# A minibinder against a DUF4340 domain-containing protein

The binder covers a stretch of strands and neighbouring loops on a DUF4340 domain-containing protein from Gemmatimonadota. This surface mixes acidic side chains and arginines with a tryptophan and small hydrophobic residues. The 70-residue minibinder meets it with helices 2 and 3. All structures and outcomes here are computed, and none has been checked by experiment.

Target sequence: MYIPVRVEPFVGSPADVDYRWDSDTDILSAVVRADVTTPLPRATALELEGPDGSWLILDVRAGRISGVEVAVWPDVRTRADLAPPTSVEDATIIVGAVERGKRLAVEVDTTLAAEADGSERTIHFRLGANRETRTVRIARDLLVDLDRRDRIAGLWLLGVPPFPDEP

Starting binder: MSEALKKAKKKYEDVIEALKSGTKEERKKAIRDLFFDFYDLLNEATPEQRAEYDAEYWELKVELHLLHKQ

In silico complex, binder last:
Amino acid sequence: MYIPVRVEPFVGSPADVDYRWDSDTDILSAVVRADVTTPLPRATALELEGPDGSWLILDVRAGRISGVEVAVWPDVRTRADLAPPTSVEDATIIVGAVERGKRLAVEVDTTLAAEADGSERTIHFRLGANRETRTVRIARDLLVDLDRRDRIAGLWLLGVPPFPDEP
Amino acid sequence: MSEALKKAKKKYEDVIEALKSGTKEERKKAIRDLFFDFYDLLNEATPEQRAEYDAEYWELKVELHLLHKQ
Repeated sequence: MYIPVRVEPFVGSPADVDYRWDSDTDILSAVVRADVTTPLPRATALELEGPDGSWLILDVRAGRISGVEVAVWPDVRTRADLAPPTSVEDATIIVGAVERGKRLAVEVDTTLAAEADGSERTIHFRLGANRETRTVRIARDLLVDLDRRDRIAGLWLLGVPPFPDEP
Repeated sequence: MSEALKKAKKKYEDVIEALKSGTKEERKKAIRDLFFDFYDLLNEATPEQRAEYDAEYWELKVELHLLHKQ
């Protein structure tokens, strides 16, 4: 199942991403920094579920991705040469219609393939079949791959902090 | 601690205890419910409260995920 979006040019500076690890659960949280002094619109959780039990959660607010959480990792392949495209456009992506006035967890069954570079500072998730994509920047450290039909095909987490040592 | 946070914390402490004998699907549902309950709390929190609410959310989320992964 695929996640269609509408793509709009972004003007301004992309927001920072705040990362948090939990070493007992291996959860990585990436939160797009926002001004929280005003009430936020209701969220939708897009739960990306792989047949292997992998589980990513996208926090979507007013159609915008405001967070990515890796709740259960797929197998991660190390690729020393893994790098995002060197030049990407800043964009706003608007996730498809969410029913007005409802809080919804939307389950999205998809394959999830994960790769990381040798330092584990760059992590890429591919959603679904390997296909031709273009990449856009939605936050300073968060990139999105889009297929030819403007459906989410991948996620890039950049500048990921080192996994905390276990006490 | 605000009354809203105390109520949510107590609710999820009780939920975690009950889910020690729960199914994997019940545990997953609780993770989802926690997300939405704390989303509402954070949306209503003052800037001064947000750090405490976020820390408690994270702590409860970790506990539920540990339980879910058993």

Every edit is made to the binder, and each trial starts from, and is compared with, the best design so far.

## Helix 2 across the target's loops and strands

Trial 1 makes N43S. The binder's Asn43 rests against target Pro39 and Leu40 and hydrogen-bonds to the Leu40 backbone. Modelling suggests essentially unchanged binding, and the edit is not kept. Serine still touches Leu40 without the hydrogen bond, so that bond probably contributes little.

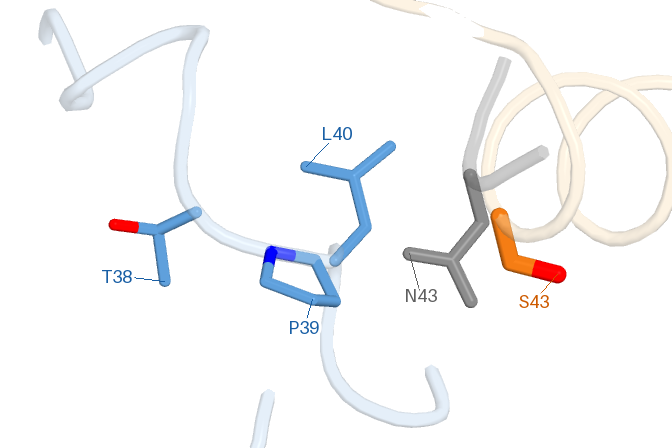
N43S beside target Thr38, Pro39 and Leu40, with the old side chain in gray, the new one in orange and target residues in blue. Only one of the repeated predictions is pictured each time, with dashes for its possible hydrogen bonds; the text goes by what most predictions agree on, which may be fewer bonds.

Trial 2 combines F35R and Y39D. Binder Phe35 lies on target Ala43, Ala45 and Asp59, while binder Tyr39 touches Pro41, Arg42, Ala43 and Arg61 and hydrogen-bonds to the Pro41 backbone. The variant's affinity is estimated to be far higher, and both edits carry forward. Arg35 touches target Ile57 and forms salt bridges with Asp59 and Glu69. Asp39 pairs with target Arg61 and hydrogen-bonds to the Ala43 backbone. Complementary charges seem to suit this patch better than aromatic rings, although the trial cannot divide the credit between the edits.

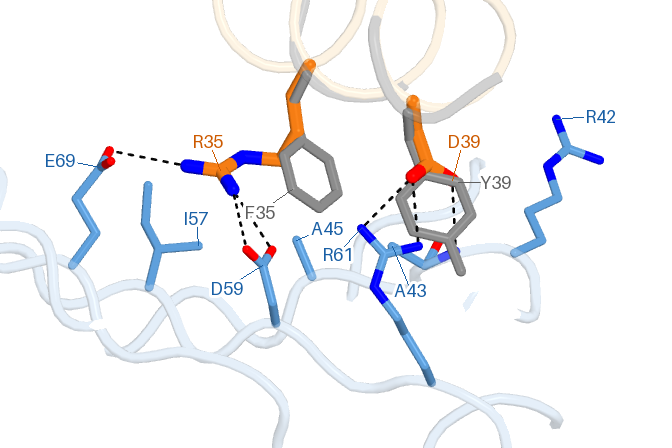
F35R and Y39D with target Ala43, Ile57, Asp59, Arg61 and Glu69.

Trial 3 pairs K28T with R32E. Binder Lys28 forms a salt bridge with target Glu49 and leans on Trp55; binder Arg32 pairs with Glu47 and Glu107 and touches Ala105. Our model estimates that the edits greatly diminish binding, so both are dropped. Thr28 keeps only the Trp55 contact, Glu32 sits near target Glu47, and binder Arg35 loses hold of Ile57 and Glu69. Lost salt bridges and repulsion between acids are both plausible causes.

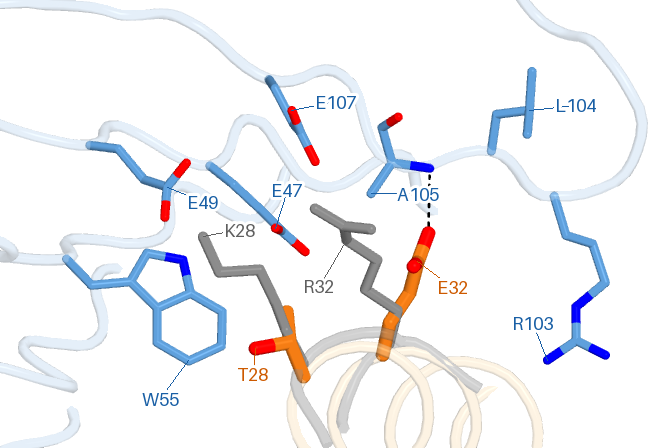
K28T and R32E with target Glu47, Glu49, Trp55 and Glu107.

Trial 4 makes R32E with D39S. Binder Arg32 pairs with target Glu47 and Glu107, and binder Asp39 engages Arg61 and the Ala43 backbone. Evaluated computationally, the combination hurts binding badly and is set aside. Glu32 now faces those same glutamates, and Ser39 only grazes Ala43 and Arg61. Either the repulsion or the missing polar bonds could be responsible, as neither edit is isolated.

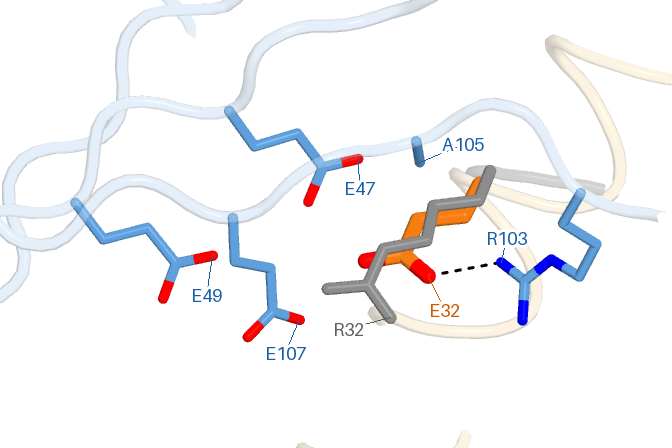
R32E with target Glu47, Glu49, Ala105 and Glu107.

## The strands carrying target Arg20 and Glu47

Trial 5 makes W58H in helix 3, where the binder's Trp58 lies across target Arg20, Asp22 and Ser29. With this edit, predicted binding appears diminished, and tryptophan stays. His58 touches Arg20 and hydrogen-bonds to it but no longer reaches Asp22 or Ser29. The new bond apparently cannot make up for the smaller ring.

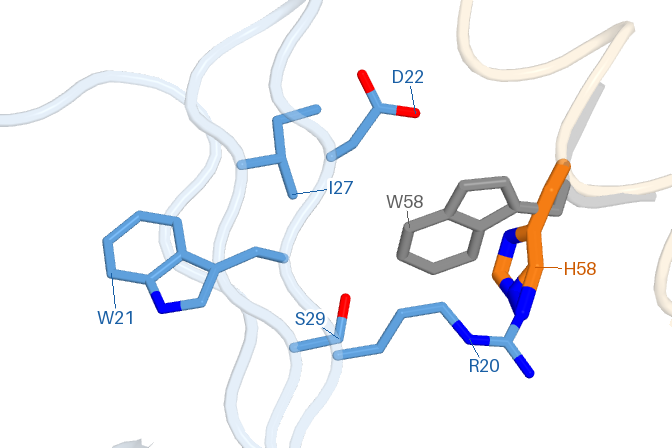
W58H with target Arg20, Asp22 and Ser29.

Trial 6 makes R32K in helix 2. The binder's arginine rests on target Glu47 and Ala105 and forms salt bridges with Glu47 and Glu107. If we introduce lysine, we expect looser binding, so the edit is not kept. Lys32 still touches Glu47 but forms no salt bridge. Positive charge alone seems insufficient, perhaps because lysine lacks the reach and broad hydrogen-bonding tip of arginine.

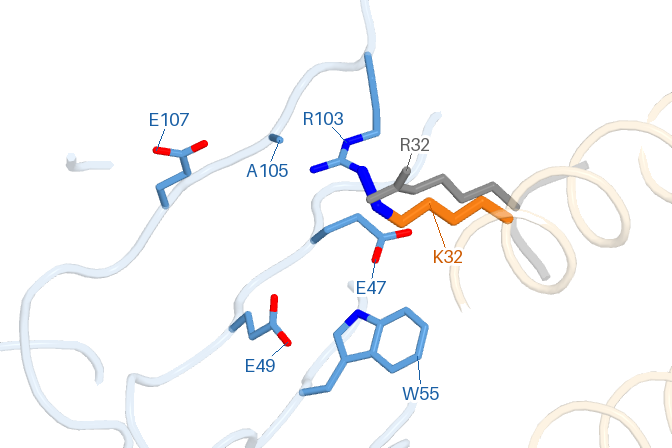
R32K with target Glu47, Ala105 and Glu107.

Trial 7 makes D54A, at a helix 3 aspartate that forms a salt bridge with target Arg20. Modelling suggests about the same binding, and the design keeps Asp54. Alanine makes no lasting contact with the target. The salt bridge probably adds little, as often happens when water can solvate the separated charges just as well.

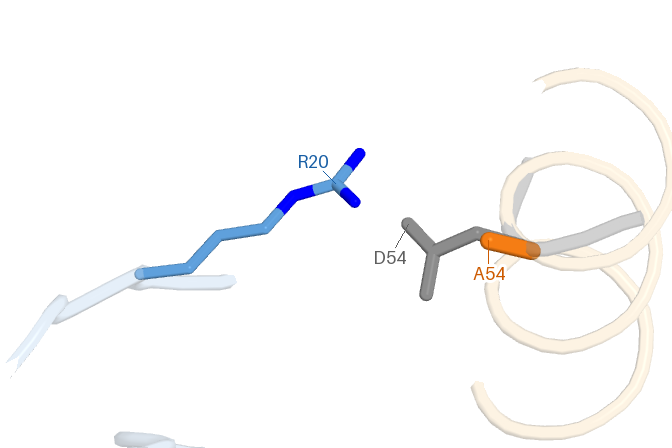
D54A with target Arg20.

Trial 8 makes W58F, replacing the binder tryptophan that covers target Arg20, Asp22 and Ser29. The variant's affinity is estimated to be far lower than that of the best design so far, and it is dropped. Phe58 touches only Arg20. An aromatic ring is evidently not enough: phenylalanine is smaller than tryptophan and has no polar group to offer in compensation.

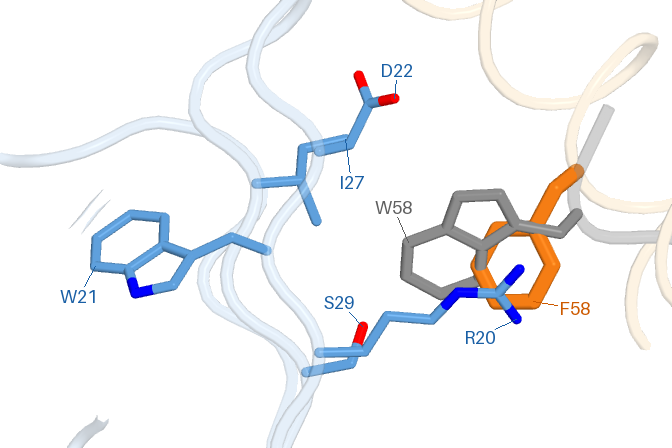
W58F with target Arg20, Asp22, Ile27 and Ser29.

Trial 9 makes W58S at the same site over target Arg20, Asp22 and Ser29. Our model estimates that the edit sharply reduces binding, and it is discarded. The binder cannot be placed reliably on the target, so there are no new contacts to describe. Removing the ring's broad packing surface is the likely cause.

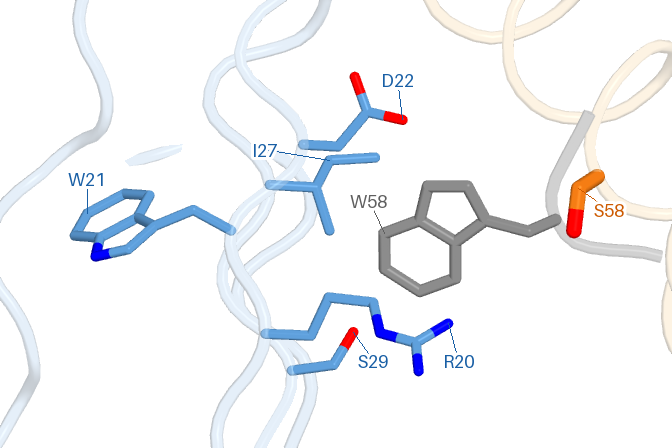
W58S with target Arg20, Asp22 and Ser29.

## Helix 2 at target Trp55 and Arg61

Trial 10 makes I31A, at a binder isoleucine that sits against target Trp55. In the computed evaluation this hurts binding severely, and Ile31 stays. Ala31 has no persistent target contact, and binder Arg35 also loses its salt bridge with Glu69. The isoleucine probably supplies important hydrophobic packing and may help position the helix for its neighbours.

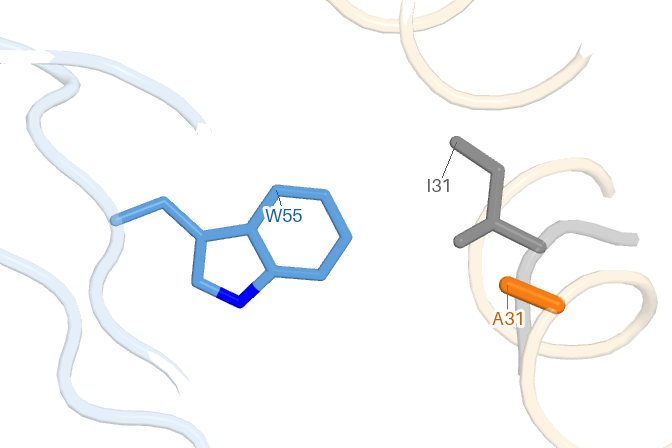
I31A with target Trp55.

Trial 11 makes D39L. The binder's Asp39 pairs with target Arg61 and hydrogen-bonds to the Ala43 backbone. With leucine present, modelled binding appears weaker, and the edit is dropped. Leu39 merely rests on Ala43. The nearby binder arginines also shift: Arg35 trades target Asp59 and Glu69 for Glu47, and Arg32 picks up Glu49. A nonpolar side chain of similar size seems unable to replace the carboxylate.

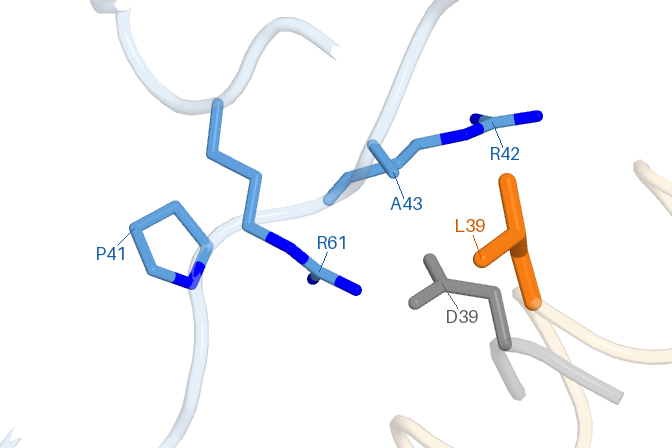
D39L with target Pro41, Arg42, Ala43 and Arg61.

Trial 12 makes D39W, again at the aspartate bonded to target Arg61 and Ala43. If we introduce tryptophan, the prediction is looser binding, so Asp39 remains. Trp39 spreads over target Leu40, Pro41, Arg42, Ala43 and Arg61 without the salt bridge or hydrogen bond. Specific polar bonds appear to matter more here than the area covered.

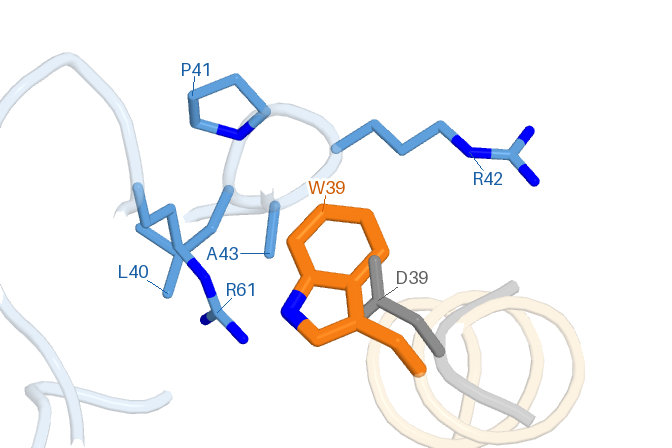
D39W with target Leu40, Pro41, Arg42, Ala43 and Arg61.

## Helix 3 around target Asp22

Trial 13 makes W58Y, at the binder ring lying on target Arg20, Asp22 and Ser29. Modelling suggests poorer binding, and the edit is not kept. Tyr58 touches Arg20 and hydrogen-bonds to Asp22. Tyrosine and histidine each form a hydrogen bond here and cost less than phenylalanine, which suggests that a polar ring partly offsets the loss of tryptophan's coverage.

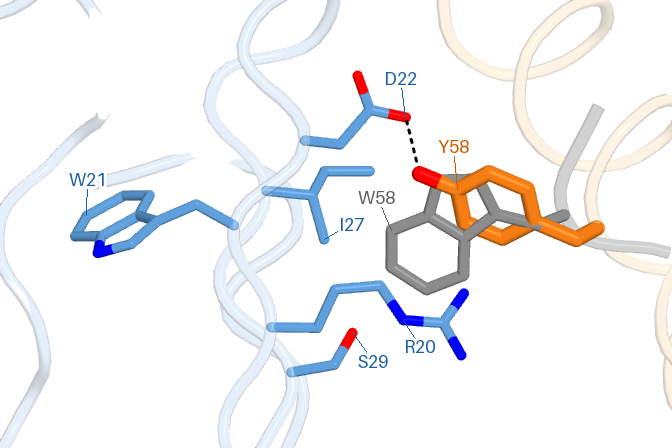
W58Y with target Arg20, Asp22 and Ser29.

Trial 14 makes V62T, one turn along helix 3, where the binder's Val62 touches target Asp22. The variant's affinity is estimated to be higher, and it becomes the best design so far. Thr62 hydrogen-bonds to Asp22 and meets the target loop at Asp24 and Thr25, while binder Trp58 gains contact with Ile27. Threonine has nearly the shape of valine, so the gain probably comes from offering the carboxylate a hydroxyl in place of a methyl group.

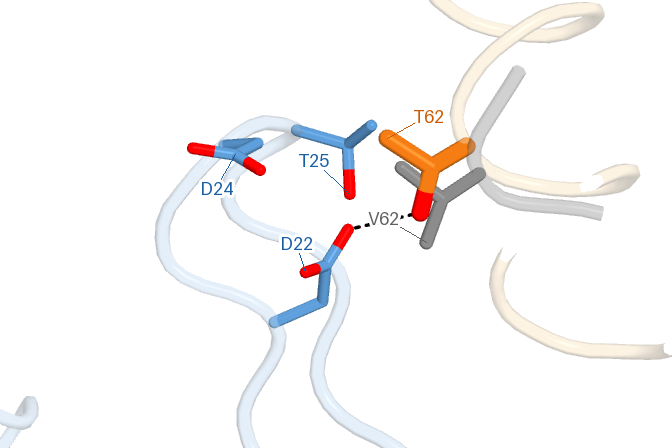
V62T with target Asp22, Asp24 and Thr25.

Trial 15 combines D39Y and W58Y. Binder Asp39 bonds to target Arg61 and Ala43, and binder Trp58 now covers Arg20, Asp22, Ile27 and Ser29. Our model estimates that the pair greatly weakens binding, and neither edit is kept. Tyr39 touches Ala43 and Arg61 without polar bonds, and Tyr58 reaches only Arg20. W58Y alone costs less in trial 13, so both edits likely contribute, although that comparison predates Thr62.

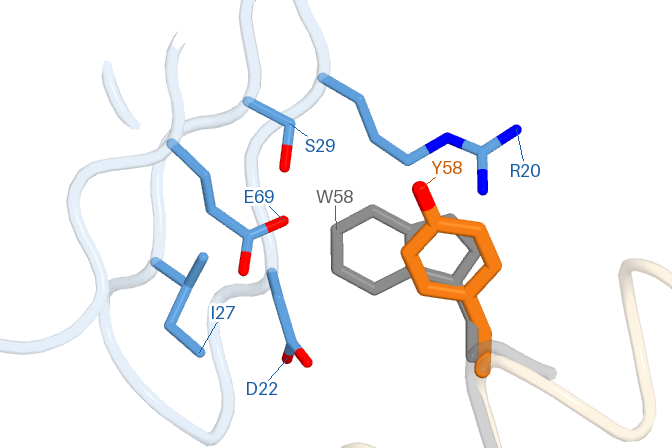
W58Y with target Arg20, Asp22, Ile27 and Ser29.

## Helix 2 near target Ala105

Trial 16 makes F36W. The binder's Phe36 nestles against target Ala45, Arg103, Leu104 and Ala105. By computation the edit neither helps nor hurts binding appreciably, and Phe36 stays. Trp36 keeps Arg103 and Leu104 but exchanges the alanines for Arg42. The site seems to accommodate a larger ring, with gains and losses roughly cancelling.

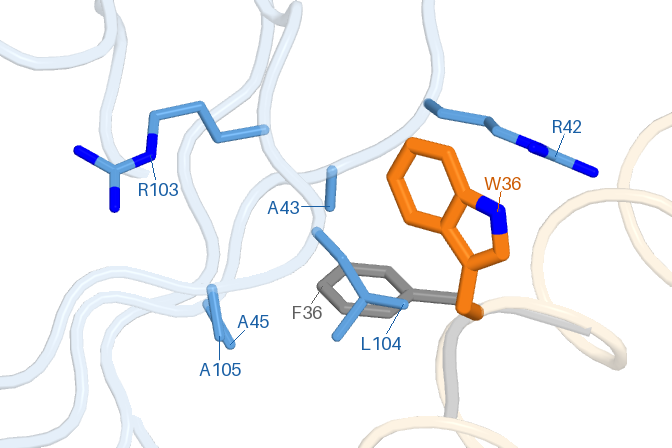
F36W with target Arg42, Ala45, Arg103, Leu104 and Ala105.

Trial 17 makes R32M, at the binder arginine that pairs with target Glu47 and Glu107 and touches Ala105. With methionine present, predicted binding appears enhanced, and the edit carries forward. Met32 gives up the salt bridges and settles against target Glu47, Trp55 and Ile57. Flexible, nonpolar packing probably outweighs the charge pairing, and it avoids the cost of stripping water from a charged group. This also fits lysine's result, since lysine achieves neither arginine's salt bridges nor methionine's packing.

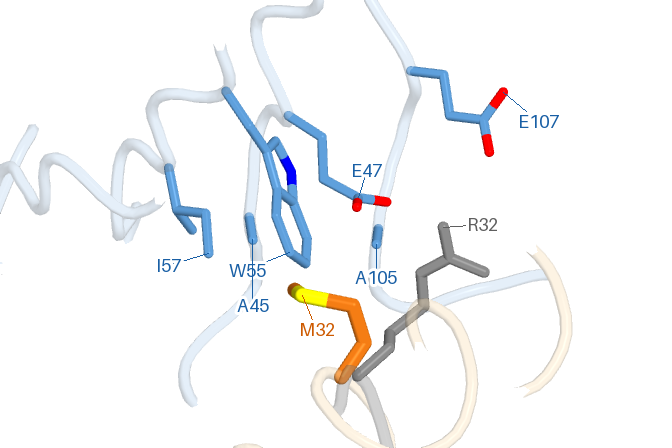
R32M with target Glu47, Trp55, Ile57 and Glu107.

## Helix 3 at target Thr25 and Ala71

Trial 18 makes K69S. The binder's Lys69 touches target Thr25 and hydrogen-bonds to the backbones of Thr25 and Ala71. If we introduce serine, we expect binding to hold about steady, and the edit is not adopted. Ser69 has no stable contact with the target. The lysine's bonds likely add little, perhaps because residues near a chain's end tend to be mobile.

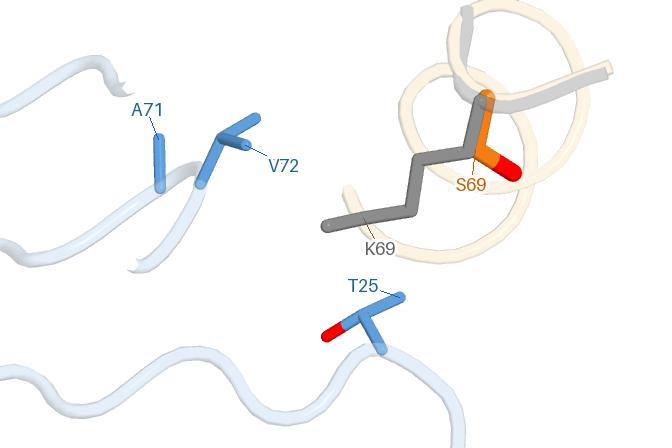
K69S with target Thr25, Ala71 and Val72.

## The whole interface

The best design overall comes from trial 17 and carries R32M, F35R, Y39D and V62T. It is predicted to bind far better than the start, and its interface is modelled with confidence.

Final binder: MSEALKKAKKKYEDVIEALKSGTKEERKKAIMDLRFDFDDLLNEATPEQRAEYDAEYWELKTELHLLHKQ

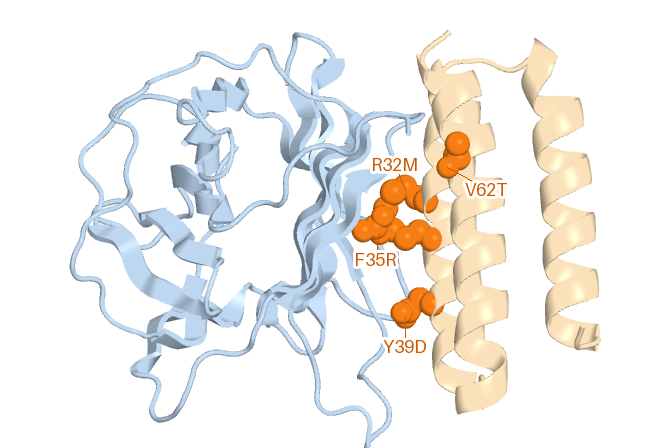
The final complex, with the target in pale blue, the binder in pale orange and the side chains that differ from the start as orange spheres.

On helix 2, the predictions favor hydrophobic packing next to matched charges. Binder Ile31 and Met32 cover target Trp55, with the methionine also reaching Ile57. Further along, an arginine at binder position 35 meets target Asp59 and Glu69, and an aspartate at 39 meets Arg61 and the Ala43 backbone. Single edits support the aspartate, whereas the arginine is only ever introduced alongside it.

On helix 3, the predictions favor tryptophan at 58, spanning target Arg20, Asp22, Ile27 and Ser29, and threonine at 62 as a small hydrogen-bond donor to Asp22. Binder positions 43, 54 and 69 tolerate the smaller residues tried, and 36 accepts phenylalanine or tryptophan.

The changes to avoid, by these predictions, are shrinking Ile31 or Trp58, replacing Asp39 with a hydrophobic or aromatic residue, and placing lysine at 32. Glutamate at 32, close to target Glu47 and Glu107, also looks unfavorable, though it is tested only in combination with other edits.